Designing a Minibinder Against Thioredoxin

The target is thioredoxin, or possibly one domain of it: MSEDQQAYHVVCPHCQATNRVPAARLSAAPNCGKCSKPILTGTPHELNAQTVNKVIQKNDVLTIVDFWASWCQPCLMMAPEFKTAASQLPQVVFAKVQTDKYEQAAAPYNIRSLPTMVAFRNGKEVARQSGALPSNQIVQWVQSLKA

The starting binder is: QYSEEEIRRWLEEKLAEYRQIAREQGFSAEKIESVARFFRRQAKYMQESPEGFADALRRAFLDRLRQ

Modelled complex:
């Protein structure tokens, strides 16, 4: 069926298996084929030094990564806004990297200020946004990348 | 924008000020240097706006000493 040929690779946040998800099912909270837990749940996932590169490189789906640190007050203020934005866009992967906990995890991405959100598609950076934003502006920014 | 080396140099000037404040408040040299080492490792994240961080950095340094 030609419509079903368009599919996206999504790394499971629970077991790290790469899943093939048809485009029509991205917003339907599909289950991981390996561990049966739901993926694309509209909640941000924590990434660490062992998982961040696989998620970025293997996800075909639009993936937004918030690079933040515990000493960064604007990062802390943005955290609930980022979670709210994620809940409104379940077809988009939202993830976080805590740079002071996982000090090597951000090294490949040339992060120069916090918070920084970086958007990835097909293993490639397509945009970035420095500075804290409220949830409606995060949603608007992410939606501009789908065009 | 600032190179990583320029930020480290700027940060050392600020840390010297904060270490003096911390000594005057009675914190141990061991604790002060532990906190200074932590912020040195974070310098690379300050490259786009170091002056914008100055007031927040002082507060964050002193807050971490109290932990």
């Amino acid at each position: 069926m030609s419509e079903d040929q368009q599919a996206y690779h999504v790394v499971c946040p629970h077991c790290q298996a790469t899943n093939r998800v048809p485009a029509a099912r991205l917003s339907a909270a599909p289950n991981c084929g390996k561990c049966s837990k739901p993926i694309l749940t509209g909640t941000p996932h924590e990434l660490n030094a062992q998982t961040v590169n696989k998620v970025i490189q293997k996800n075909d789906v639009l993936t937004i990564v918030d690079f933040w640190a515990s000493w960064c007050q604007p990062c802390l203020m943005m955290a609930p806004e980022f979670k709210t934005a994620a809940s409104q866009l379940p077809q988009v992967v939202f993830a976080k990297v805590q740079t002071d906990k996982y000090e090597q995890a951000a090294a490949p991405y040339n992060i120069r200020s916090l918070p920084t959100m970086v958007a990835f598609r097909n293993g490639k950076e397509v945009a970035r946004q420095s500075g804290a934003l409220p949830s409606n502006q995060i949603v608007q920014w992410v939606q501009s990348l789908k065009a | 924008q600032y190179s990583e080396e320029e930020i480290r140099r700027w940060l050392e000037e600020k840390l010297a000020e904060y270490r003096q404040i911390a000594r005057e408040q009675g914190f141990s040299a061991e604790k002060i240097e532990s906190v200074a080492r932590f912020f040195r490792r974070q310098a690379k994240y300050m490259q786009e706006s170091p002056e914008g961080f100055a007031d927040a950095l002082r507060r964050a340094f002193l807050d971490r000493l109290r932990q």

All structures and binding effects described here are computed, not measured.

The first step is Q47D, in a binder loop where Gln47 rests against the target's Arg112 and shares a backbone hydrogen bond with it. What does this do to predicted affinity? It leaves it about unchanged. Asp47 lies against the target's Ser113 instead, and the binder's Glu48 loses its hold on that serine. This loop seems to tolerate some rearrangement. The starting design remains the running best.

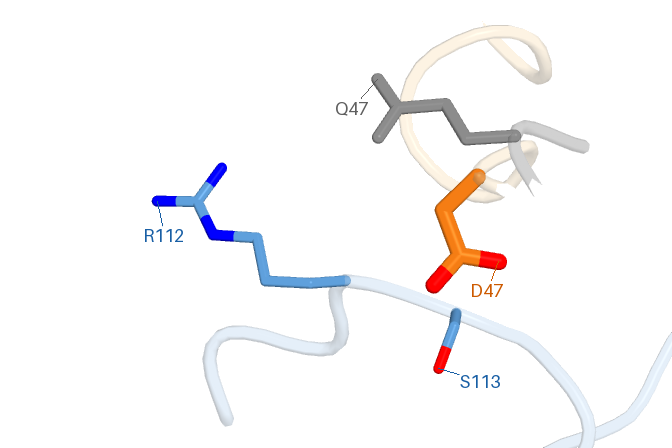
Q47D beside the target's Arg112 and Ser113, with the old side chain gray, the new one orange and target residues blue. The close-ups each come from a single predicted structure, whose polar contacts are dashed; the text follows the consensus of the predictions, so the two can differ.

Met46, in the same loop, packs against the target's Trp71. Can the M46Q variant out-bind the running best? No, it is predicted to fall short. The model cannot place it reliably, so its contacts are unknown, but a polar amide probably covers the tryptophan ring less well than greasy methionine. Met46 stays.

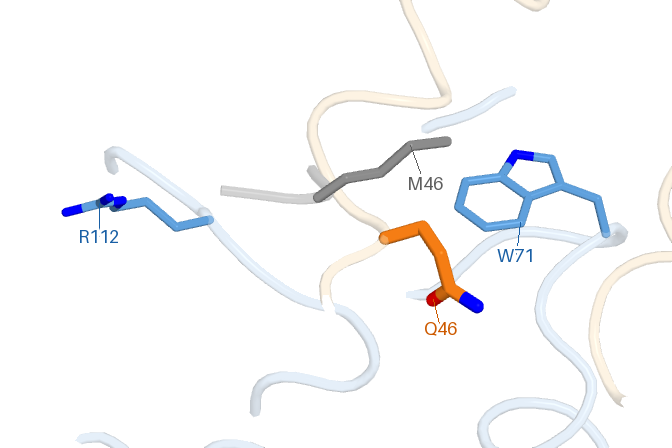
M46Q with the target's Trp71 and Arg112.

Gln42, on the binder's second helix, hydrogen-bonds to the target's Trp71 and nestles against both it and Asp100. Which binds more strongly, Q42K or the running best? The running best, by a wide predicted margin. No trustworthy pose emerges for the variant. Lysine might seem a good partner for aspartate, but it cannot accept a hydrogen bond as glutamine can, and its charge may be costly to bury. Gln42 is kept.

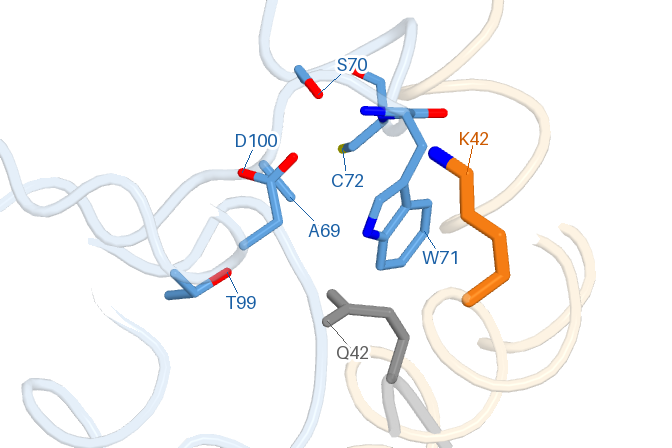
Q42K laid onto the earlier pose, near the target's Trp71, Thr99 and Asp100.

One turn along, the binder's Tyr45 lies against the target's Trp71, Thr99, Ile111 and Leu114. What would you predict for target engagement after Y45K? Probably much weaker engagement. The variant's position is uncertain, though a thin, charged chain is presumably a poor replacement for a broad ring on this mostly hydrophobic patch. The substitution is dropped.

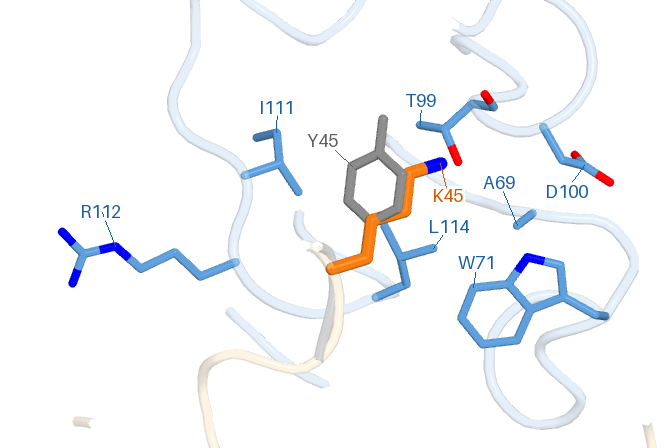
Y45K laid onto the earlier pose, among the target's Trp71, Thr99, Ile111 and Leu114.

Phe53, on the binder's third helix, also touches the target's Trp71. How does F53N affect predicted affinity? It raises it. Asn53 still meets the tryptophan and adds a hydrogen bond to the backbone of the target's Gln73, something phenylalanine cannot offer. Elsewhere, the binder's Gln42 gains a hydrogen bond to the target's Thr99 backbone, so a better overall seating may contribute. This variant becomes the running best.

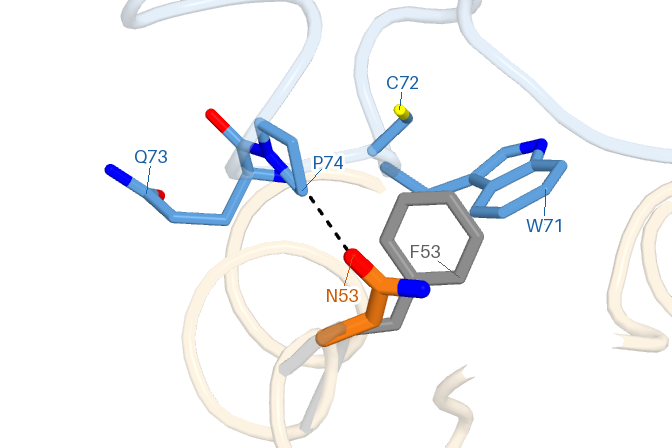
F53N with the target's Trp71 and Gln73, the old binder laid onto the new pose.

Next door, the binder's Gly52 only grazes the target's Gln73. Can G52Q out-bind the running best? Yes, in the model it can. Gln52 reaches the target's Pro74, adding packing where there was no side chain. Glutamine also suits a helix better than glycine does, which may help. G52Q is carried forward.

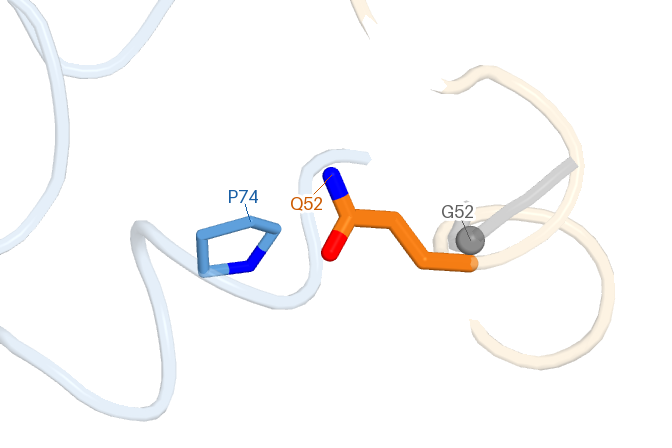
G52Q beside the target's Pro74.

The next step returns to the binder's Tyr45, whose ring now touches the target's Ala106 as well as the patch around Ile111 and Leu114. How does Y45R rank against the running best? The running best is predicted to bind far more strongly. The variant has no dependable pose. Arginine has a flat tip, yet it fares badly just as lysine did, suggesting that this patch prefers an uncharged ring. Tyr45 remains.

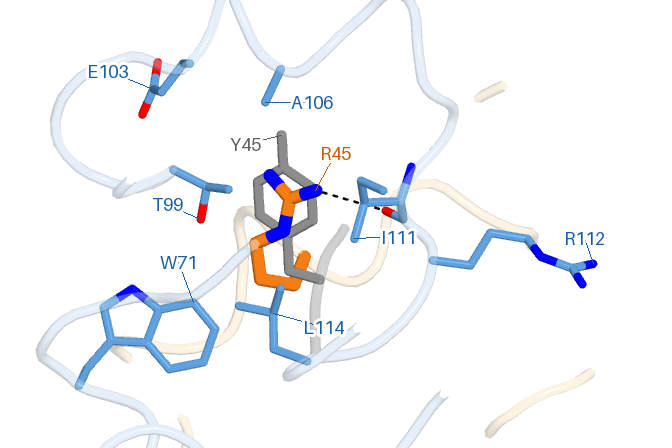
Y45R with the target's Trp71, Thr99, Ile111 and Leu114.

Arg41, on the binder's second helix, forms a salt bridge with the target's Glu103. What follows for engagement from R41E? Probably weaker engagement. Glu41 makes no lasting contact with the target. Reversing the charge removes an attraction and may introduce repulsion, so the likely cause is the broken pair. The arginine is retained.

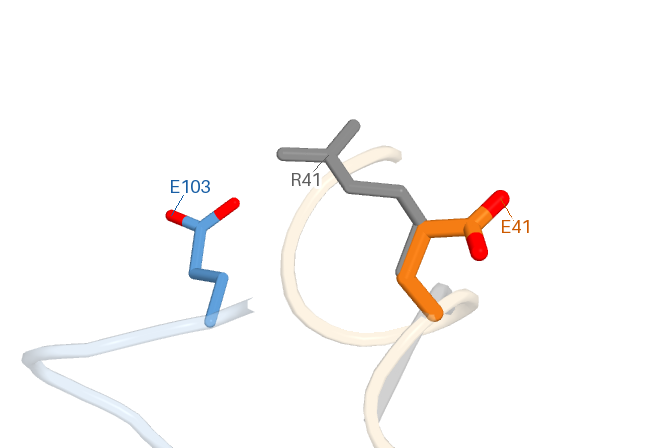
R41E and the target's Glu103.

Leu57, on the binder's third helix, leans on the target's Trp71. What does L57K do to computed affinity? It lowers it sharply. The model finds no convincing arrangement for the complex. Lysine may put charge into the greasy surroundings of the tryptophan, or upset the packing of the binder's own helices. Leu57 stays.

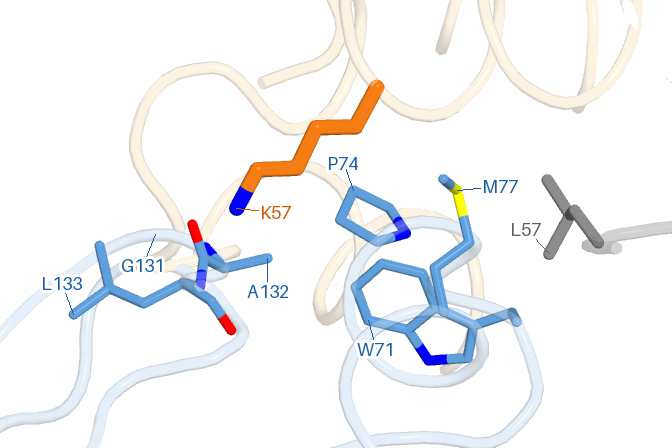
L57K laid onto the earlier pose, with the target's Trp71, Pro74 and Met77.

The binder's Asn53 touches the target's Trp71 and hydrogen-bonds to the Gln73 backbone. Could N53T out-bind the running best? No, it is predicted to fall far short. Thr53 keeps the tryptophan contact but loses the hydrogen bond, and the binder's Gln52 comes away from the target's Pro74. Phenylalanine also lacked this bond, so the position seems to reward the reach and geometry of asparagine's amide, beyond mere polarity. Asn53 is kept.

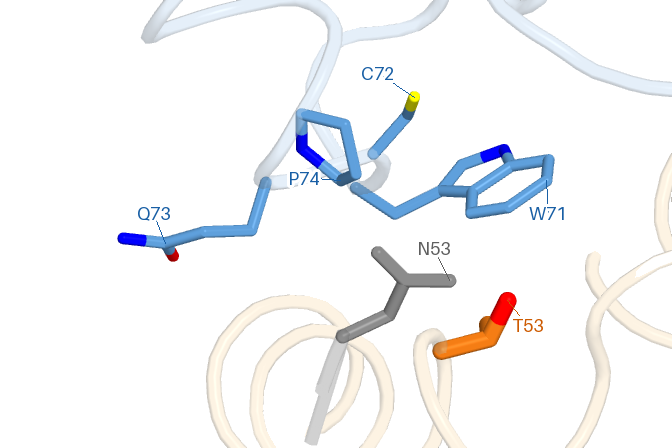
N53T near the target's Trp71, Gln73 and Pro74.

Back in the binder's loop, Met46 still rests on the target's Trp71. Which is the stronger binder, M46F or the running best? The running best appears much stronger. Phe46 does touch the tryptophan, but the binder's Gln42 and Arg64 lose their hydrogen bonds to the target's backbone at Thr99 and Asp100, respectively. A rigid ring may nudge the binder out of place. Together with the glutamine result, this suggests a need for both flexibility and hydrophobicity, and methionine remains.

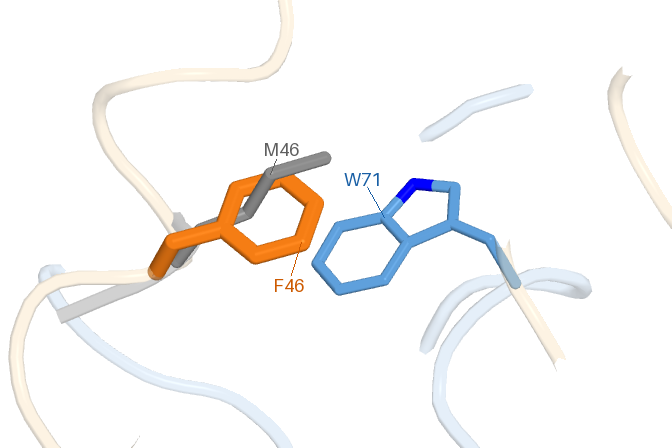
M46F against the target's Trp71.

Glu48, further along that loop, sits against the target's Ser113. What do you expect of engagement after E48K? Probably no real change. Lys48 keeps the contact and adds a hydrogen bond to the target's Ser130. Such a bond, if exposed to water, may be worth little, and charge seems unimportant here. The running best is unchanged.

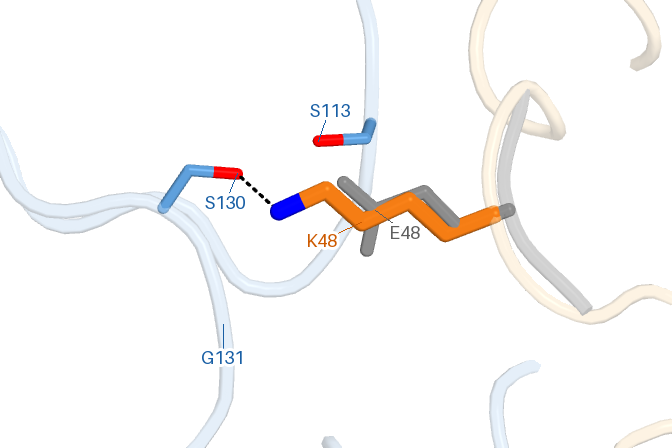
E48K with the target's Ser113 and Ser130.

Ala60, on the binder's third helix, tucks against the target's Trp71. What is the effect of A60E on predicted affinity? It lowers it. Glu60 still touches the tryptophan and hydrogen-bonds to the target's Ser70, but it brings a negative charge close to the target's Asp100. Repulsion plausibly outweighs the new bond. The alanine stays.

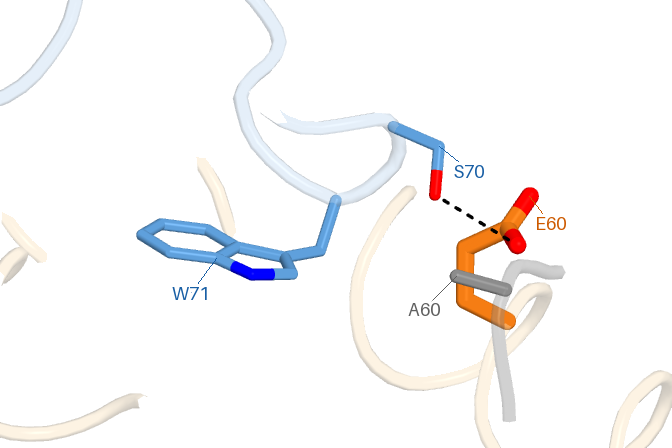
A60E beside the target's Ser70 and Trp71.

Ala36, on the binder's second helix, has no persistent contact with the target. Can A36V out-bind the running best? Yes, the prediction is that it can. Val36 makes no lasting contact either, so the interface does not explain the gain. Better packing within the binder is one possibility. A36V joins the running best.

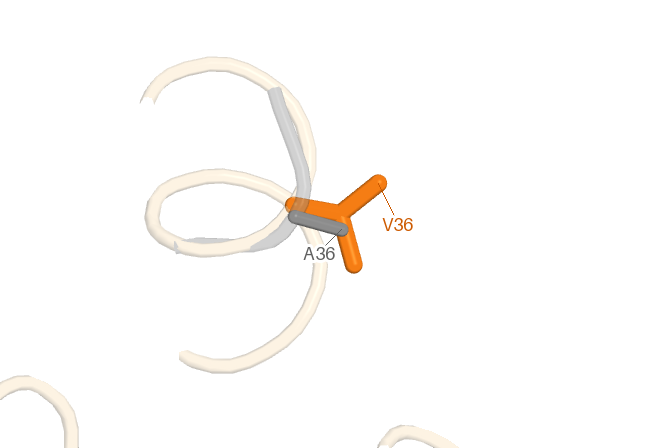
A36V, with no target residue close enough to be drawn.

Phe38, on the same helix, presses against the target's Asp100 and Glu103. How would you rank F38A against the running best? The variant appears stronger. Ala38 hardly brushes Glu103, while the binder's Gln42 gains another hydrogen bond to the target's Thr99 and its Ala60 reaches the target's Ser70. Some packing on the target's Ala106, Arg112 and Ser113 is lost. Removing a bulky, greasy ring from beside acidic residues may let the binder settle more favorably. The substitution is adopted.

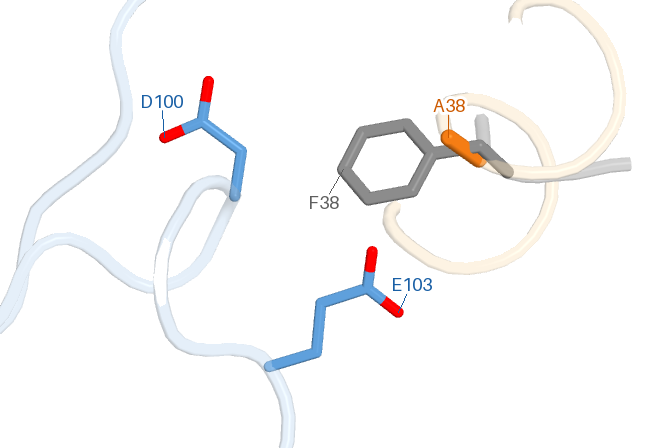
F38A near the target's Asp100 and Glu103.

The binder's Arg41 still holds its salt bridge to the target's Glu103. What consequence would you predict for R41N? Probably weaker engagement. Asn41 hydrogen-bonds to the same glutamate, but a neutral amide apparently cannot replace the charge pair. As with R41E, losing the positive charge fits the decline, and Arg41 is retained.

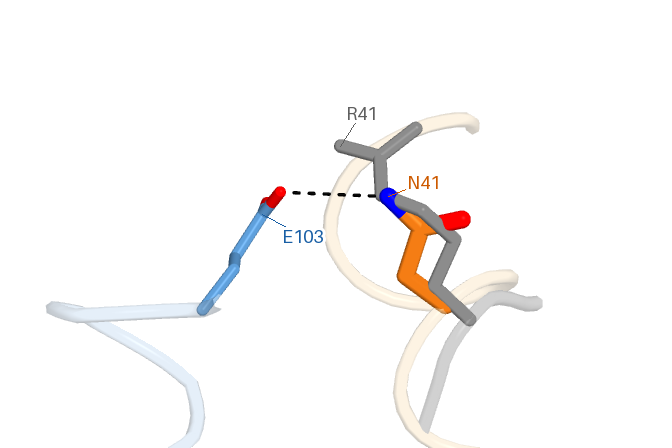
R41N with the target's Glu103.

The best design overall carries A36V, F38A, G52Q and F53N, and is predicted to bind far better than the starting design, with a confidently modelled interface. Its sequence is: QYSEEEIRRWLEEKLAEYRQIAREQGFSAEKIESVVRAFRRQAKYMQESPEQNADALRRAFLDRLRQ

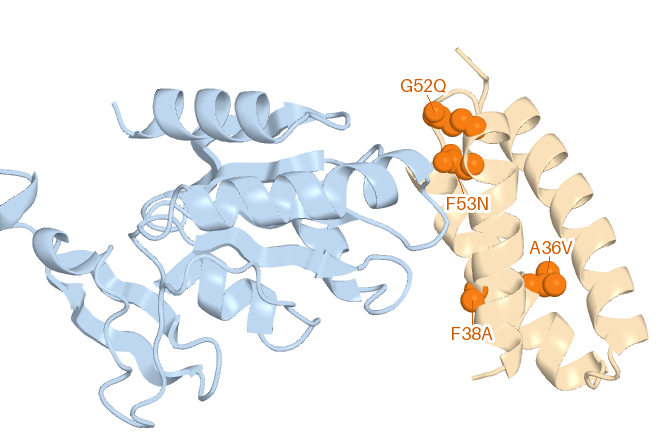
The final complex, with the target pale blue, the binder pale orange and the side chains that differ from the start as orange spheres.

The predictions favor a binder built around the target's Trp71, which is surrounded by the binder's Phe39, Gln42, Tyr45, Met46, Asn53, Ala56, Leu57 and Ala60. They favor an uncharged aromatic ring at binder position 45, reaching the target's Ile111 and Leu114, along with flexible methionine at 46, hydrophobic leucine at 57 and small, neutral alanine at 60.

Around that core, the preferred polar contacts are specific: glutamine at binder position 42 for the target's Trp71 and Thr99, asparagine at 53 for the Gln73 backbone, and positively charged arginine at 41 for Glu103. Glutamine at 52 adds packing on the target's Pro74, and alanine is preferred to phenylalanine at 38. Valine is favored at 36 for reasons the contacts do not reveal, while 47 and 48 tolerate the changes tried.

The predictions argue against lysine at binder positions 42, 45 and 57, arginine at 45, glutamine or phenylalanine at 46, threonine at 53, and negative charge facing the target's Asp100 or Glu103. An added hydrogen bond is not enough by itself, and appears to help only when the surrounding shape and charge also suit the target.